The target is a NusG-like N-terminal domain-containing protein from Chitinophagaceae.

Target sequence: MSAFKTGWYVIYTKNRHERKVAQQLERAGVEYFLPCINAVRQWYDRKKIVSVPLFPSYIFVKIKEVRSYLASVDLDGVLYFLKTGKEMASVKEELITSIRLIVNNCREVEVSAELFNVGKRMVISDGPFTGLQCEVVEHMGNEKILVKVAILNRNILVKHAIDQLLPVEACRC

Starting minibinder: GFNFFDIEEFLASEFLDEEFREELRAFIERRKRRARSRRSRRRLIDQLEALFDQFKSQIAEQQQ

Backbone model:
Amino acid sequence: MSAFKTGWYVIYTKNRHERKVAQQLERAGVEYFLPCINAVRQWYDRKKIVSVPLFPSYIFVKIKEVRSYLASVDLDGVLYFLKTGKEMASVKEELITSIRLIVNNCREVEVSAELFNVGKRMVISDGPFTGLQCEVVEHMGNEKILVKVAILNRNILVKHAIDQLLPVEACRC
Amino acid sequence: GFNFFDIEEFLASEFLDEEFREELRAFIERRKRRARSRRSRRRLIDQLEALFDQFKSQIAEQQQ
């Protein structure tokens, strides 16, 4: 009998240890998700494309039983599991799927801690993002798709105008 | 604060099955052998407190 609800949880890591923790989770047989995006960095007098964590110092882990927690919590670079109150904070599978779709299919993705008013709620009905639940907001003069990651107090913003990747549901309410 | 006496009481709890209890004891023993500093012992205690709090929440749900 397991005292853990099977689900996704969030590990907070030492700065720049996200990949180290991911490698250790892989070796321990613990399912994890470290969403990354490509970023352009200035390197000497040239530009370099590097893959960076979408949420620095955070990694998602799927805990099925206490053994998975014990295998994860003491890894090098793990600081703690995020909590809501005294309980470990859990993440719905749907949100994990949404983030995975975004990082696998979008070129221009940014993360903001900015507060947004409630946008128009949409479900994408065609293309690689079919089934993604999101909001459409205006940000910096552009329409963008917003996905809330409430547990991290962050929003993922994706440019709506990447036409070949994101058919938007036609119903405008 | 949460200490090793709280951990022993948790380990003695009837809510833990024997397989899990033995796994948890093995984890604690392994970590105690590696925990050379006050900081690493405090870290072990914090990790176990988080687990204990999680179990308390589930026990409260079962008593509804």

All structures and binding outcomes described here are computational predictions, and none has been measured.

## Position 27

The first variant, Phe27Val, is compared with the starting design as the reference. Phe27, in the binder's second helix, packs against target Leu70. The variant is predicted to bind worse and yields no reliable model of the complex. Valine is also hydrophobic, but may be too short to cover the leucine as the ring does.

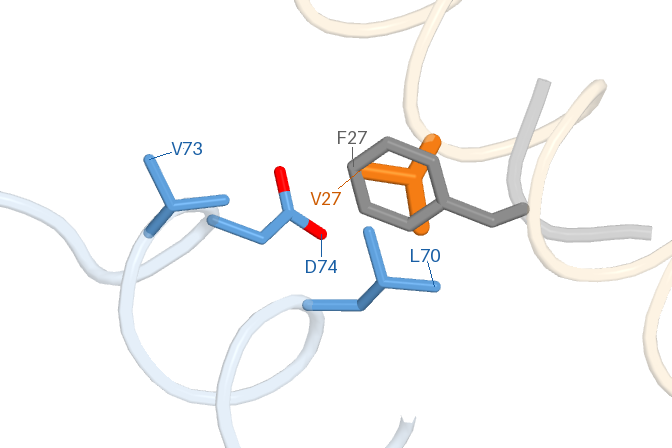
Phe27Val near target Leu70, Val73 and Asp74, with the old side chain gray, the new one orange and target residues blue. Each close-up shows one of several predicted models, with close polar atoms joined by dashes; the text counts only contacts that most of the models share.

## Positions 51, 55 and 58

Leu51Phe/Phe55Trp/Gln58Ile alters the binder's third helix. Leu51 lies against target Phe4, Val66 and Tyr69, Phe55 touches target Ala3 and Val66, and Gln58 rests on Ala3 and hydrogen-bonds to its backbone. Binding is predicted to be worse, and the binder cannot be placed with confidence. The enlarged residues at 51 and 55 may crowd each other, though no change is tested alone.

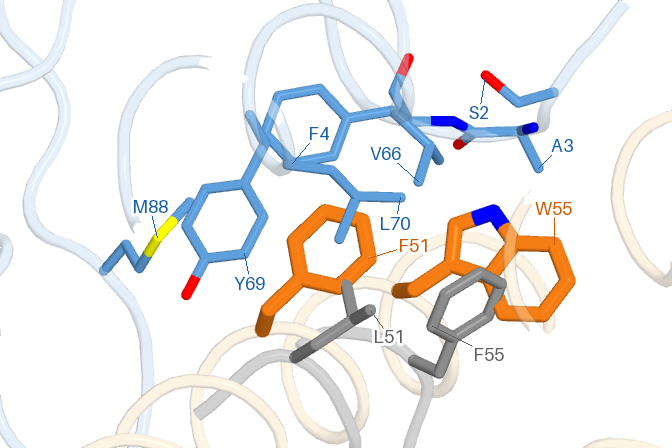
Leu51Phe and Phe55Trp near target Ala3, Phe4, Val66 and Tyr69.

## Position 55

Phe55Tyr adds a hydroxyl to the binder ring that meets target Ala3 and Val66. This variant, too, is predicted to bind worse, with no dependable bound structure. Burying a hydroxyl without a hydrogen-bond partner is costly, and that or the extra length could be responsible.

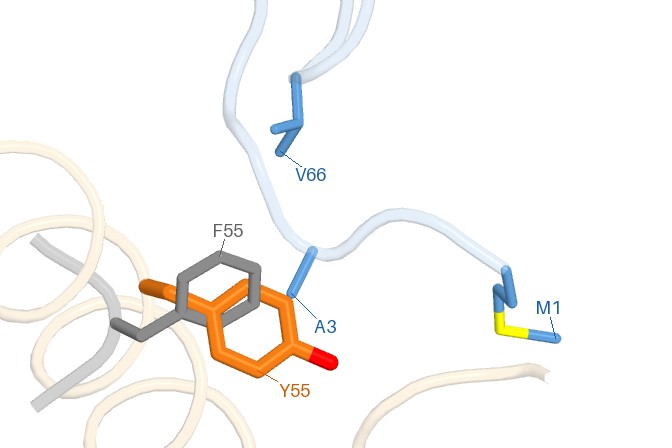
Phe55Tyr beside target Met1, Ala3 and Val66.

## Position 47

Gln47Asn shortens an amide in the third helix. Gln47 packs on target Val73 and hydrogen-bonds to its backbone, while its own backbone bonds to target Tyr69. Predicted binding is about the same, and the reference keeps glutamine.

Asn47 retains the packing and the Tyr69 bond, but bonds to the backbone of target Leu79 instead of Val73. Elsewhere, binder Arg43 loses a bond to the backbone of target Val78, and binder Glu61 loses its salt bridge to target Lys5. Either amide seems able to find a backbone partner here.

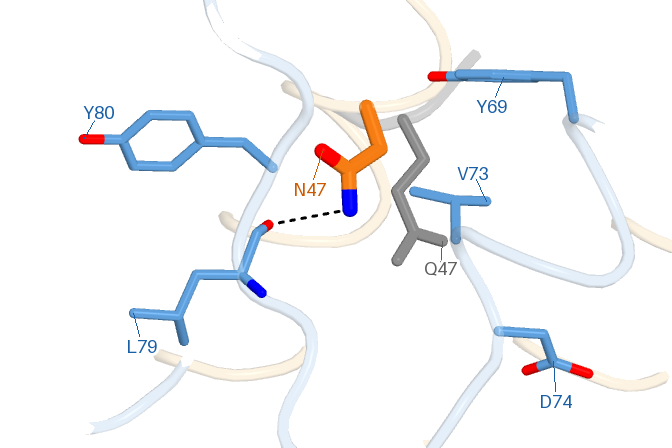
Gln47Asn among target Tyr69, Val73 and Leu79.

## Positions 23, 51 and 53

In Glu23Leu/Leu51Asn/Asp53Glu, the binder gives up a glutamate that packs and forms a salt bridge with target Arg67, the leucine against target Phe4, Val66 and Tyr69, and an aspartate resting on target Lys86. The combination is predicted to bind worse, and no clear binding mode emerges. A polar amide on that hydrophobic patch is a plausible cause, but the effects cannot be separated.

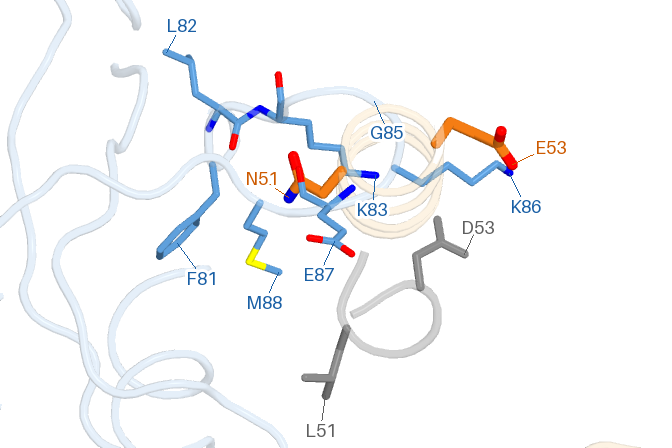
Leu51Asn and Asp53Glu, laid onto the reference pose, near target Phe81, Lys86 and Met88.

## Positions 50, 54 and 58

Ala50Leu/Gln54Asn/Gln58Phe changes successive turns of the third helix. Ala50 only grazes target Tyr69, Lys83 and Met88. Gln54 packs on target Phe4 and bonds to the backbone of target Met88, and Gln58 contacts target Ala3. The variant is predicted to bind better and becomes the reference.

Leu50 reaches Lys83 and Met88. Asn54 packs on target Phe4 and Lys5 and hydrogen-bonds to Tyr9 and the Lys5 backbone, while Phe58 covers Ala3 and Phe4. The added nonpolar packing probably helps outweigh a few losses, including the bond from binder Gln47 to the backbone of target Val73, although the credit belongs to the set.

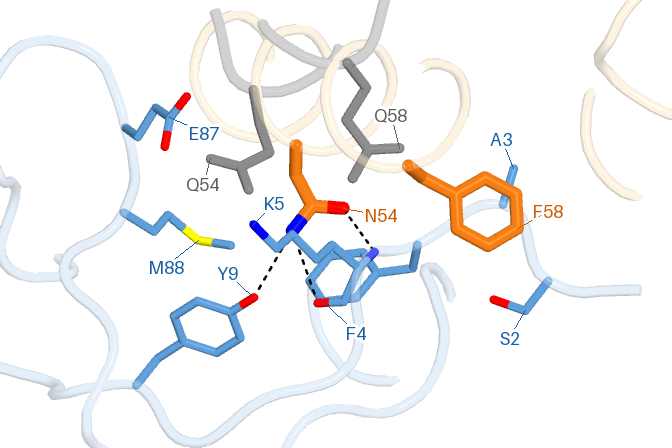
Gln54Asn and Gln58Phe near target Ala3, Phe4, Lys5, Tyr9 and Met88.

## Position 23

Glu23Gln removes the charge from the second-helix residue paired with target Arg67. Worse binding is predicted. Gln23 still hydrogen-bonds to the arginine, but the salt bridge and packing are gone. In this reference, a neutral hydrogen bond apparently does not make up for them.

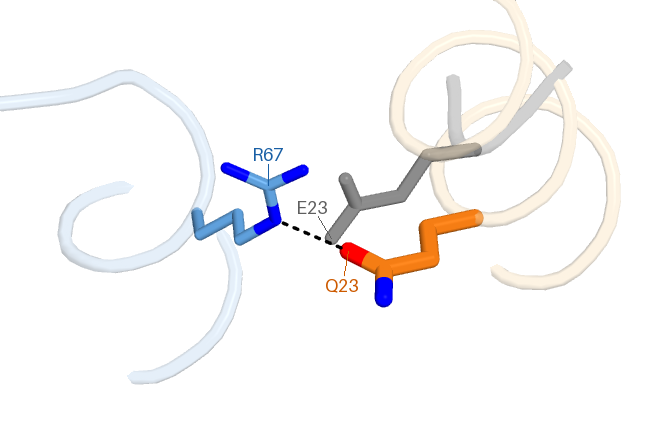
Glu23Gln beside target Arg67.

## Position 58

Phe58Asn puts a small amide in place of the binder ring covering target Ala3 and Phe4. The variant is predicted to bind far worse, and its placement is uncertain. Since only this residue differs, the ring's broad nonpolar surface seems important to the reference.

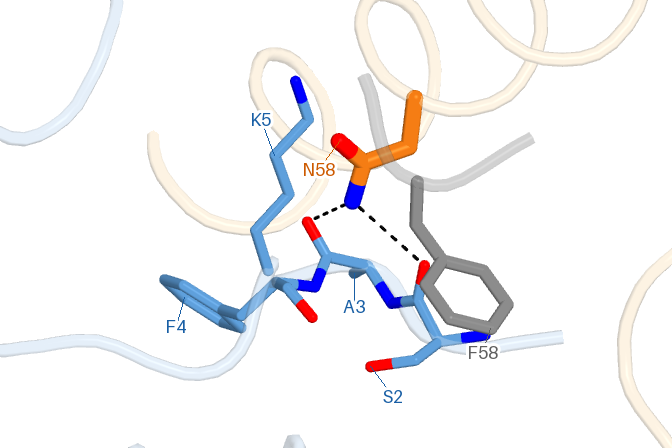
Phe58Asn near target Ser2, Ala3, Phe4 and Lys5.

## Position 51

Leu51Gln replaces the binder leucine nestled against target Phe4, Val66 and Tyr69 with a polar residue of similar size. Predicted binding is far worse, with no trustworthy complex. The amide would presumably shed its water and find little to bond with on this largely hydrophobic patch.

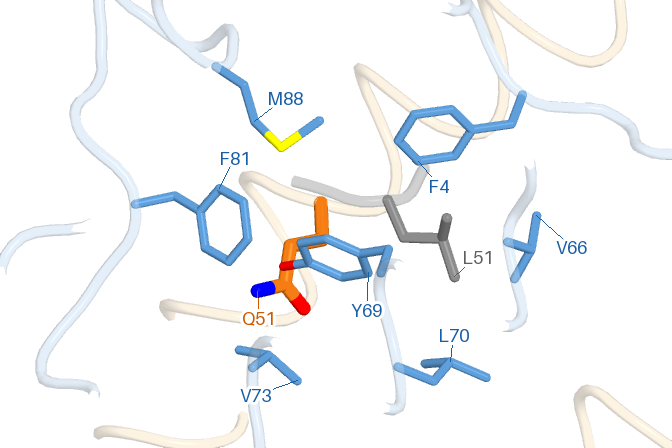
Leu51Gln, laid onto the reference pose, among target Phe4, Val66, Tyr69 and Leu70.

## Position 31

Arg31, in the binder's second helix, forms a salt bridge with target Asp74. With Arg31Asn, the binder is predicted to bind worse. Asn31 makes a hydrogen bond to the aspartate, and neighboring binder Arg30 picks up a salt bridge to it. This incomplete compensation suggests that a long, positive side chain suits position 31 itself.

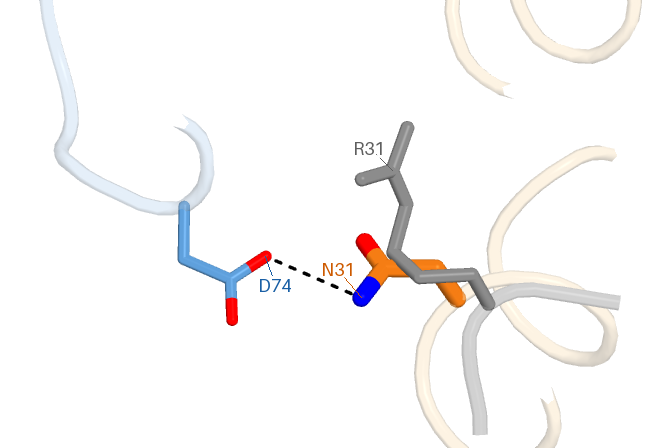
Arg31Asn beside target Asp74.

## Positions 51 and 57

Leu51Ile/Ser57Gly changes the binder leucine on the target's Phe4, Val66 and Tyr69 patch and a serine that hydrogen-bonds to target Glu87. The pair is predicted to bind far worse and gives no convincing bound model. Isoleucine branches closer to the backbone and may fit the patch poorly, while glycine lacks the hydroxyl and tends to destabilize helices. Either could account for the result.

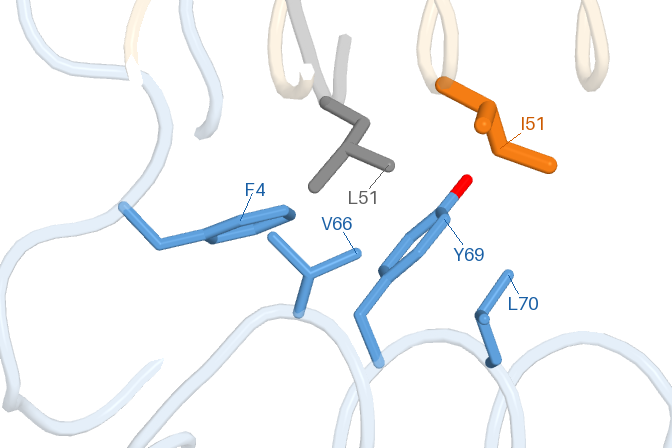
Leu51Ile near target Phe4, Val66, Tyr69 and Leu70.

## Position 54

Asn54Asp introduces a charge with little change of shape. Binder Asn54 packs on target Phe4 and Lys5 and bonds to Tyr9 and the Lys5 backbone. The prediction is for far worse binding, without a dependable structure. Aspartate cannot donate hydrogen bonds as the amide does, and partly burying its charge is probably costly even with a lysine nearby.

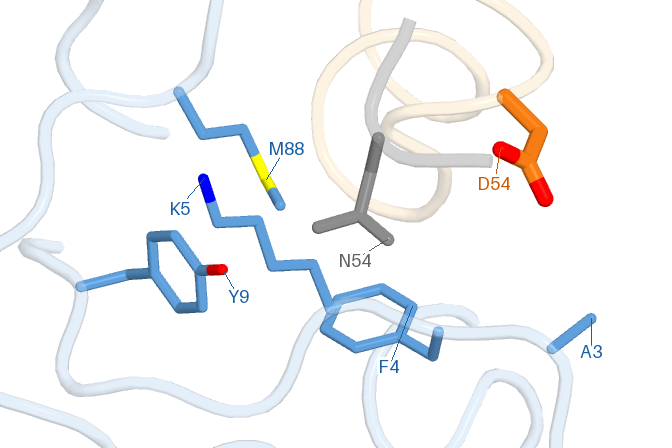
Asn54Asp, laid onto the reference pose, near target Phe4, Lys5 and Tyr9.

## Positions 27, 57 and 58

Phe27Pro/Ser57Asn/Phe58Tyr involves both contacting helices. Binder Phe27 touches target Leu70, Ser57 bonds to target Glu87, and Phe58 covers target Ala3 and Phe4. This variant is predicted to bind far worse, and how it would sit is unresolved. Proline is a likely culprit because it removes the ring and interrupts helical hydrogen bonding, but the other changes may contribute.

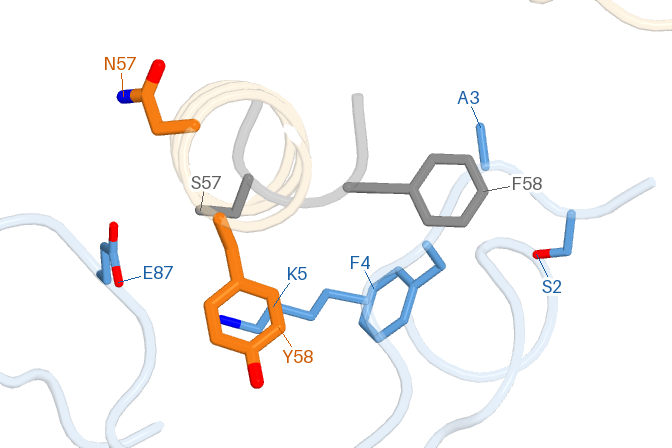
Phe58Tyr and Ser57Asn, laid onto the reference pose, near target Ala3, Phe4 and Glu87.

## Positions 43 and 50

Arg43Phe/Leu50Val replaces two residues of the third helix. Arg43 hydrogen-bonds to the backbone of target Val78 and Leu79, and Leu50 packs on target Lys83 and Met88. Far worse binding is predicted, with no reliable pose. Phenylalanine cannot make the arginine's bonds and valine has less reach than leucine, so both contacts may suffer.

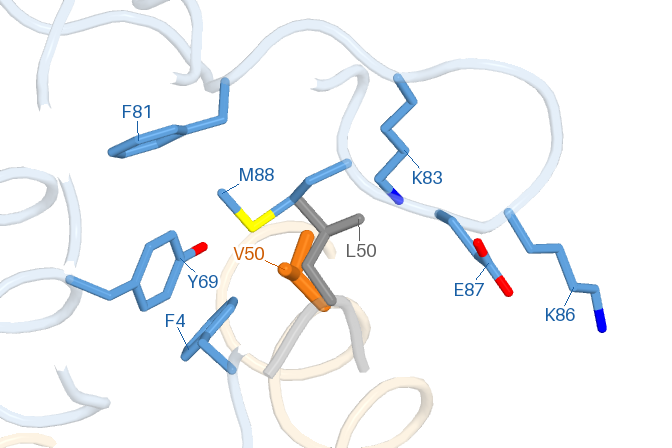
Leu50Val near target Lys83, Glu87 and Met88.

## Positions 20, 34 and 57

The next variant is Phe20Trp/Arg34His/Ser57Asn. In the reference, binder Phe20 packs on target Val66, Arg34 forms a salt bridge with target Asp74, and Ser57 bonds to target Glu87. The variant is predicted to bind worse.

Trp20 keeps Val66 and also reaches target Met1, Asn57 both bonds to and packs on Glu87, and binder Arg31 gains packing on Asp74. The short, mostly neutral His34, however, has no lasting contact. The lost salt bridge is the most visible explanation, though it is not isolated.

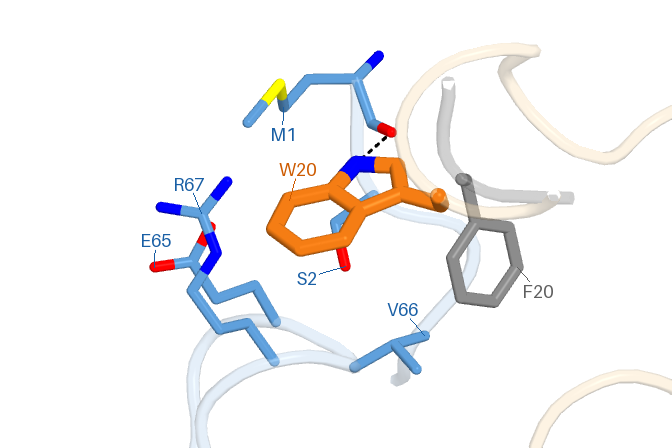
Phe20Trp near target Met1, Val66 and Arg67.

## Position 53

Asp53Asn neutralizes a third-helix residue that now only brushes target Lys86. The variant is predicted to bind better, and it takes over as the reference. Asn53 hydrogen-bonds to the Lys86 backbone, and binder Leu50 gains packing on target Glu87. The amide can donate a bond that a carboxylate cannot, and removing negative charge near Glu87 may also help.

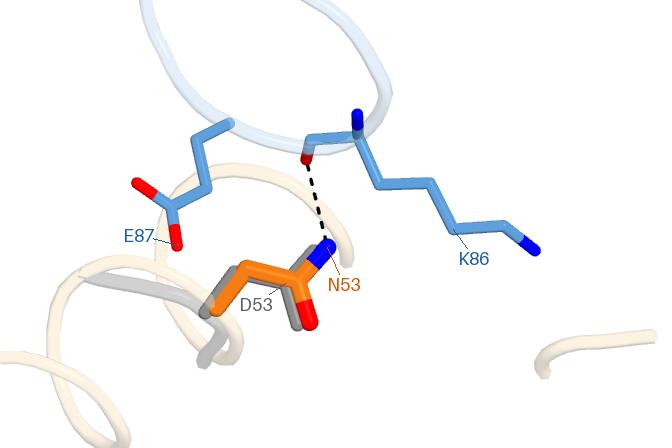
Asp53Asn beside target Lys86 and Glu87.

## Position 54 with histidine

Asn54His places a ring where the binder's amide packs on target Phe4 and Lys5 and bonds to Tyr9 and the Lys5 backbone. It is predicted to bind far worse. His54 keeps the backbone bond and extends its packing to target Tyr9 and Met88, but loses the Tyr9 hydrogen bond. The rigid ring may fit awkwardly, although these contacts do not explain so large a drop.

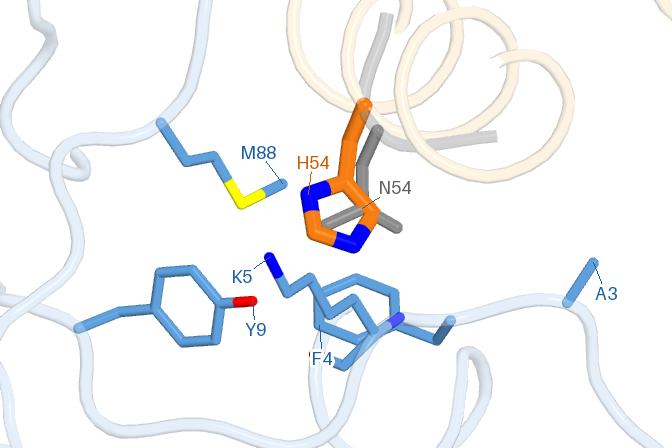
Asn54His among target Phe4, Lys5, Tyr9 and Met88.

## Positions 47 and 58

Gln47Ile/Phe58Asp makes one binder site nonpolar and another charged. Gln47 packs on target Val73 and bonds through its backbone to target Tyr69, while Phe58 now spans target Met1, Ala3, Phe4 and Lys5. Together the changes are predicted to make binding far worse.

Ile47 preserves the old contacts and adds packing on Tyr69, but Asp58 scarcely reaches Ala3 and Lys5. Binder Asn54 also shifts toward target Met88, losing its hold on Lys5 and Tyr9. Given the earlier result with Phe58Asn, removal of the ring is the likelier cause.

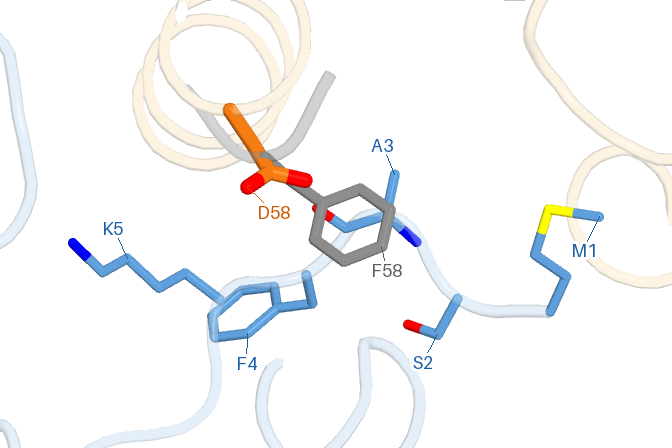
Phe58Asp near target Met1, Ala3, Phe4 and Lys5.

## Positions 23 and 55

Glu23Ala/Phe55Thr shrinks a residue in each contacting helix. In this reference, Glu23 packs on target Arg67 without a salt bridge, and Phe55 touches only target Ala3. The variant is predicted to bind better and is adopted.

Ala23 and Thr55 keep those contacts. Binder Asp17 gains a bond to the Ala3 backbone and binder Phe20 gains packing on target Ala3 and Phe4, while binder Leu24 leaves target Leu70 and binder Asn54 loses its Phe4 packing and its bond to the Lys5 backbone. Less bulk at 55 may let the target's N-terminal segment settle against Phe20, and Glu23 has no salt bridge left to lose, but neither change is tested alone.

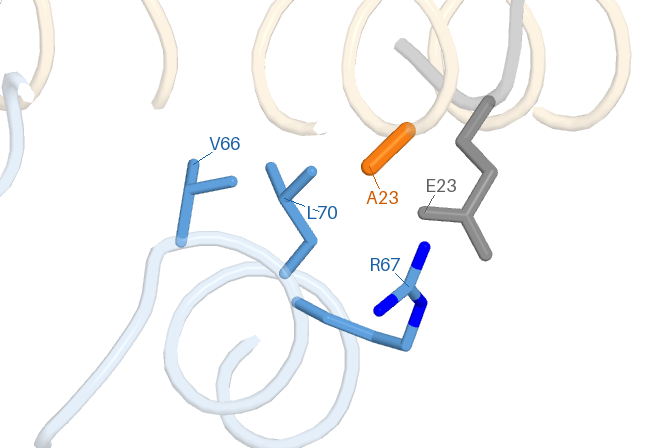
Glu23Ala near target Val66, Arg67 and Leu70.

## The final design

The best design carries Glu23Ala/Ala50Leu/Asp53Asn/Gln54Asn/Phe55Thr/Gln58Phe. It is predicted to bind far better than the starting design, with a confidently modelled interface.

Final sequence: GFNFFDIEEFLASEFLDEEFREALRAFIERRKRRARSRRSRRRLIDQLELLFNNTKSFIAEQQQ

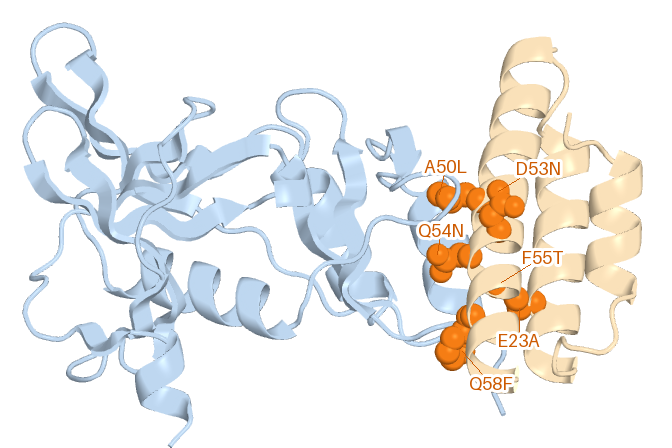
The final complex, with the target pale blue, the binder pale orange and side chains that differ from the start shown as orange spheres.

The predictions favor a hydrophobic center built on binder Leu51, against target Phe4, Val66 and Tyr69, and binder Phe58, over target Ala3, Phe4 and Lys5. Around it, binder Phe27 covers target Leu70 and Val73, binder Phe20 meets target Ala3, Phe4 and Val66, and binder Leu50 reaches target Lys83, Glu87 and Met88. Small residues serve at binder positions 23 and 55, at least in combination.

At the polar contacts, the models favor neutral amides at 53 and 54, where the final binder bonds to the backbone of target Lys86 and Met88. Position 47 accepts either glutamine or asparagine. Long, positive side chains suit the binder's second helix opposite target Asp74, where Arg30, Arg31 and Arg34 form salt bridges. Binder Arg43 bonds to the backbone of target Val73, Val78 and Leu79, though its separate value is untested.

The predictions argue against polar amides at 51, small polar residues at 58, a shorter side chain at 27, tyrosine at 55, aspartate or histidine at 54, and loss of the positive charge at 31. Every replacement of Leu51, alone or with other changes, is predicted to bind worse, making it the first residue to preserve.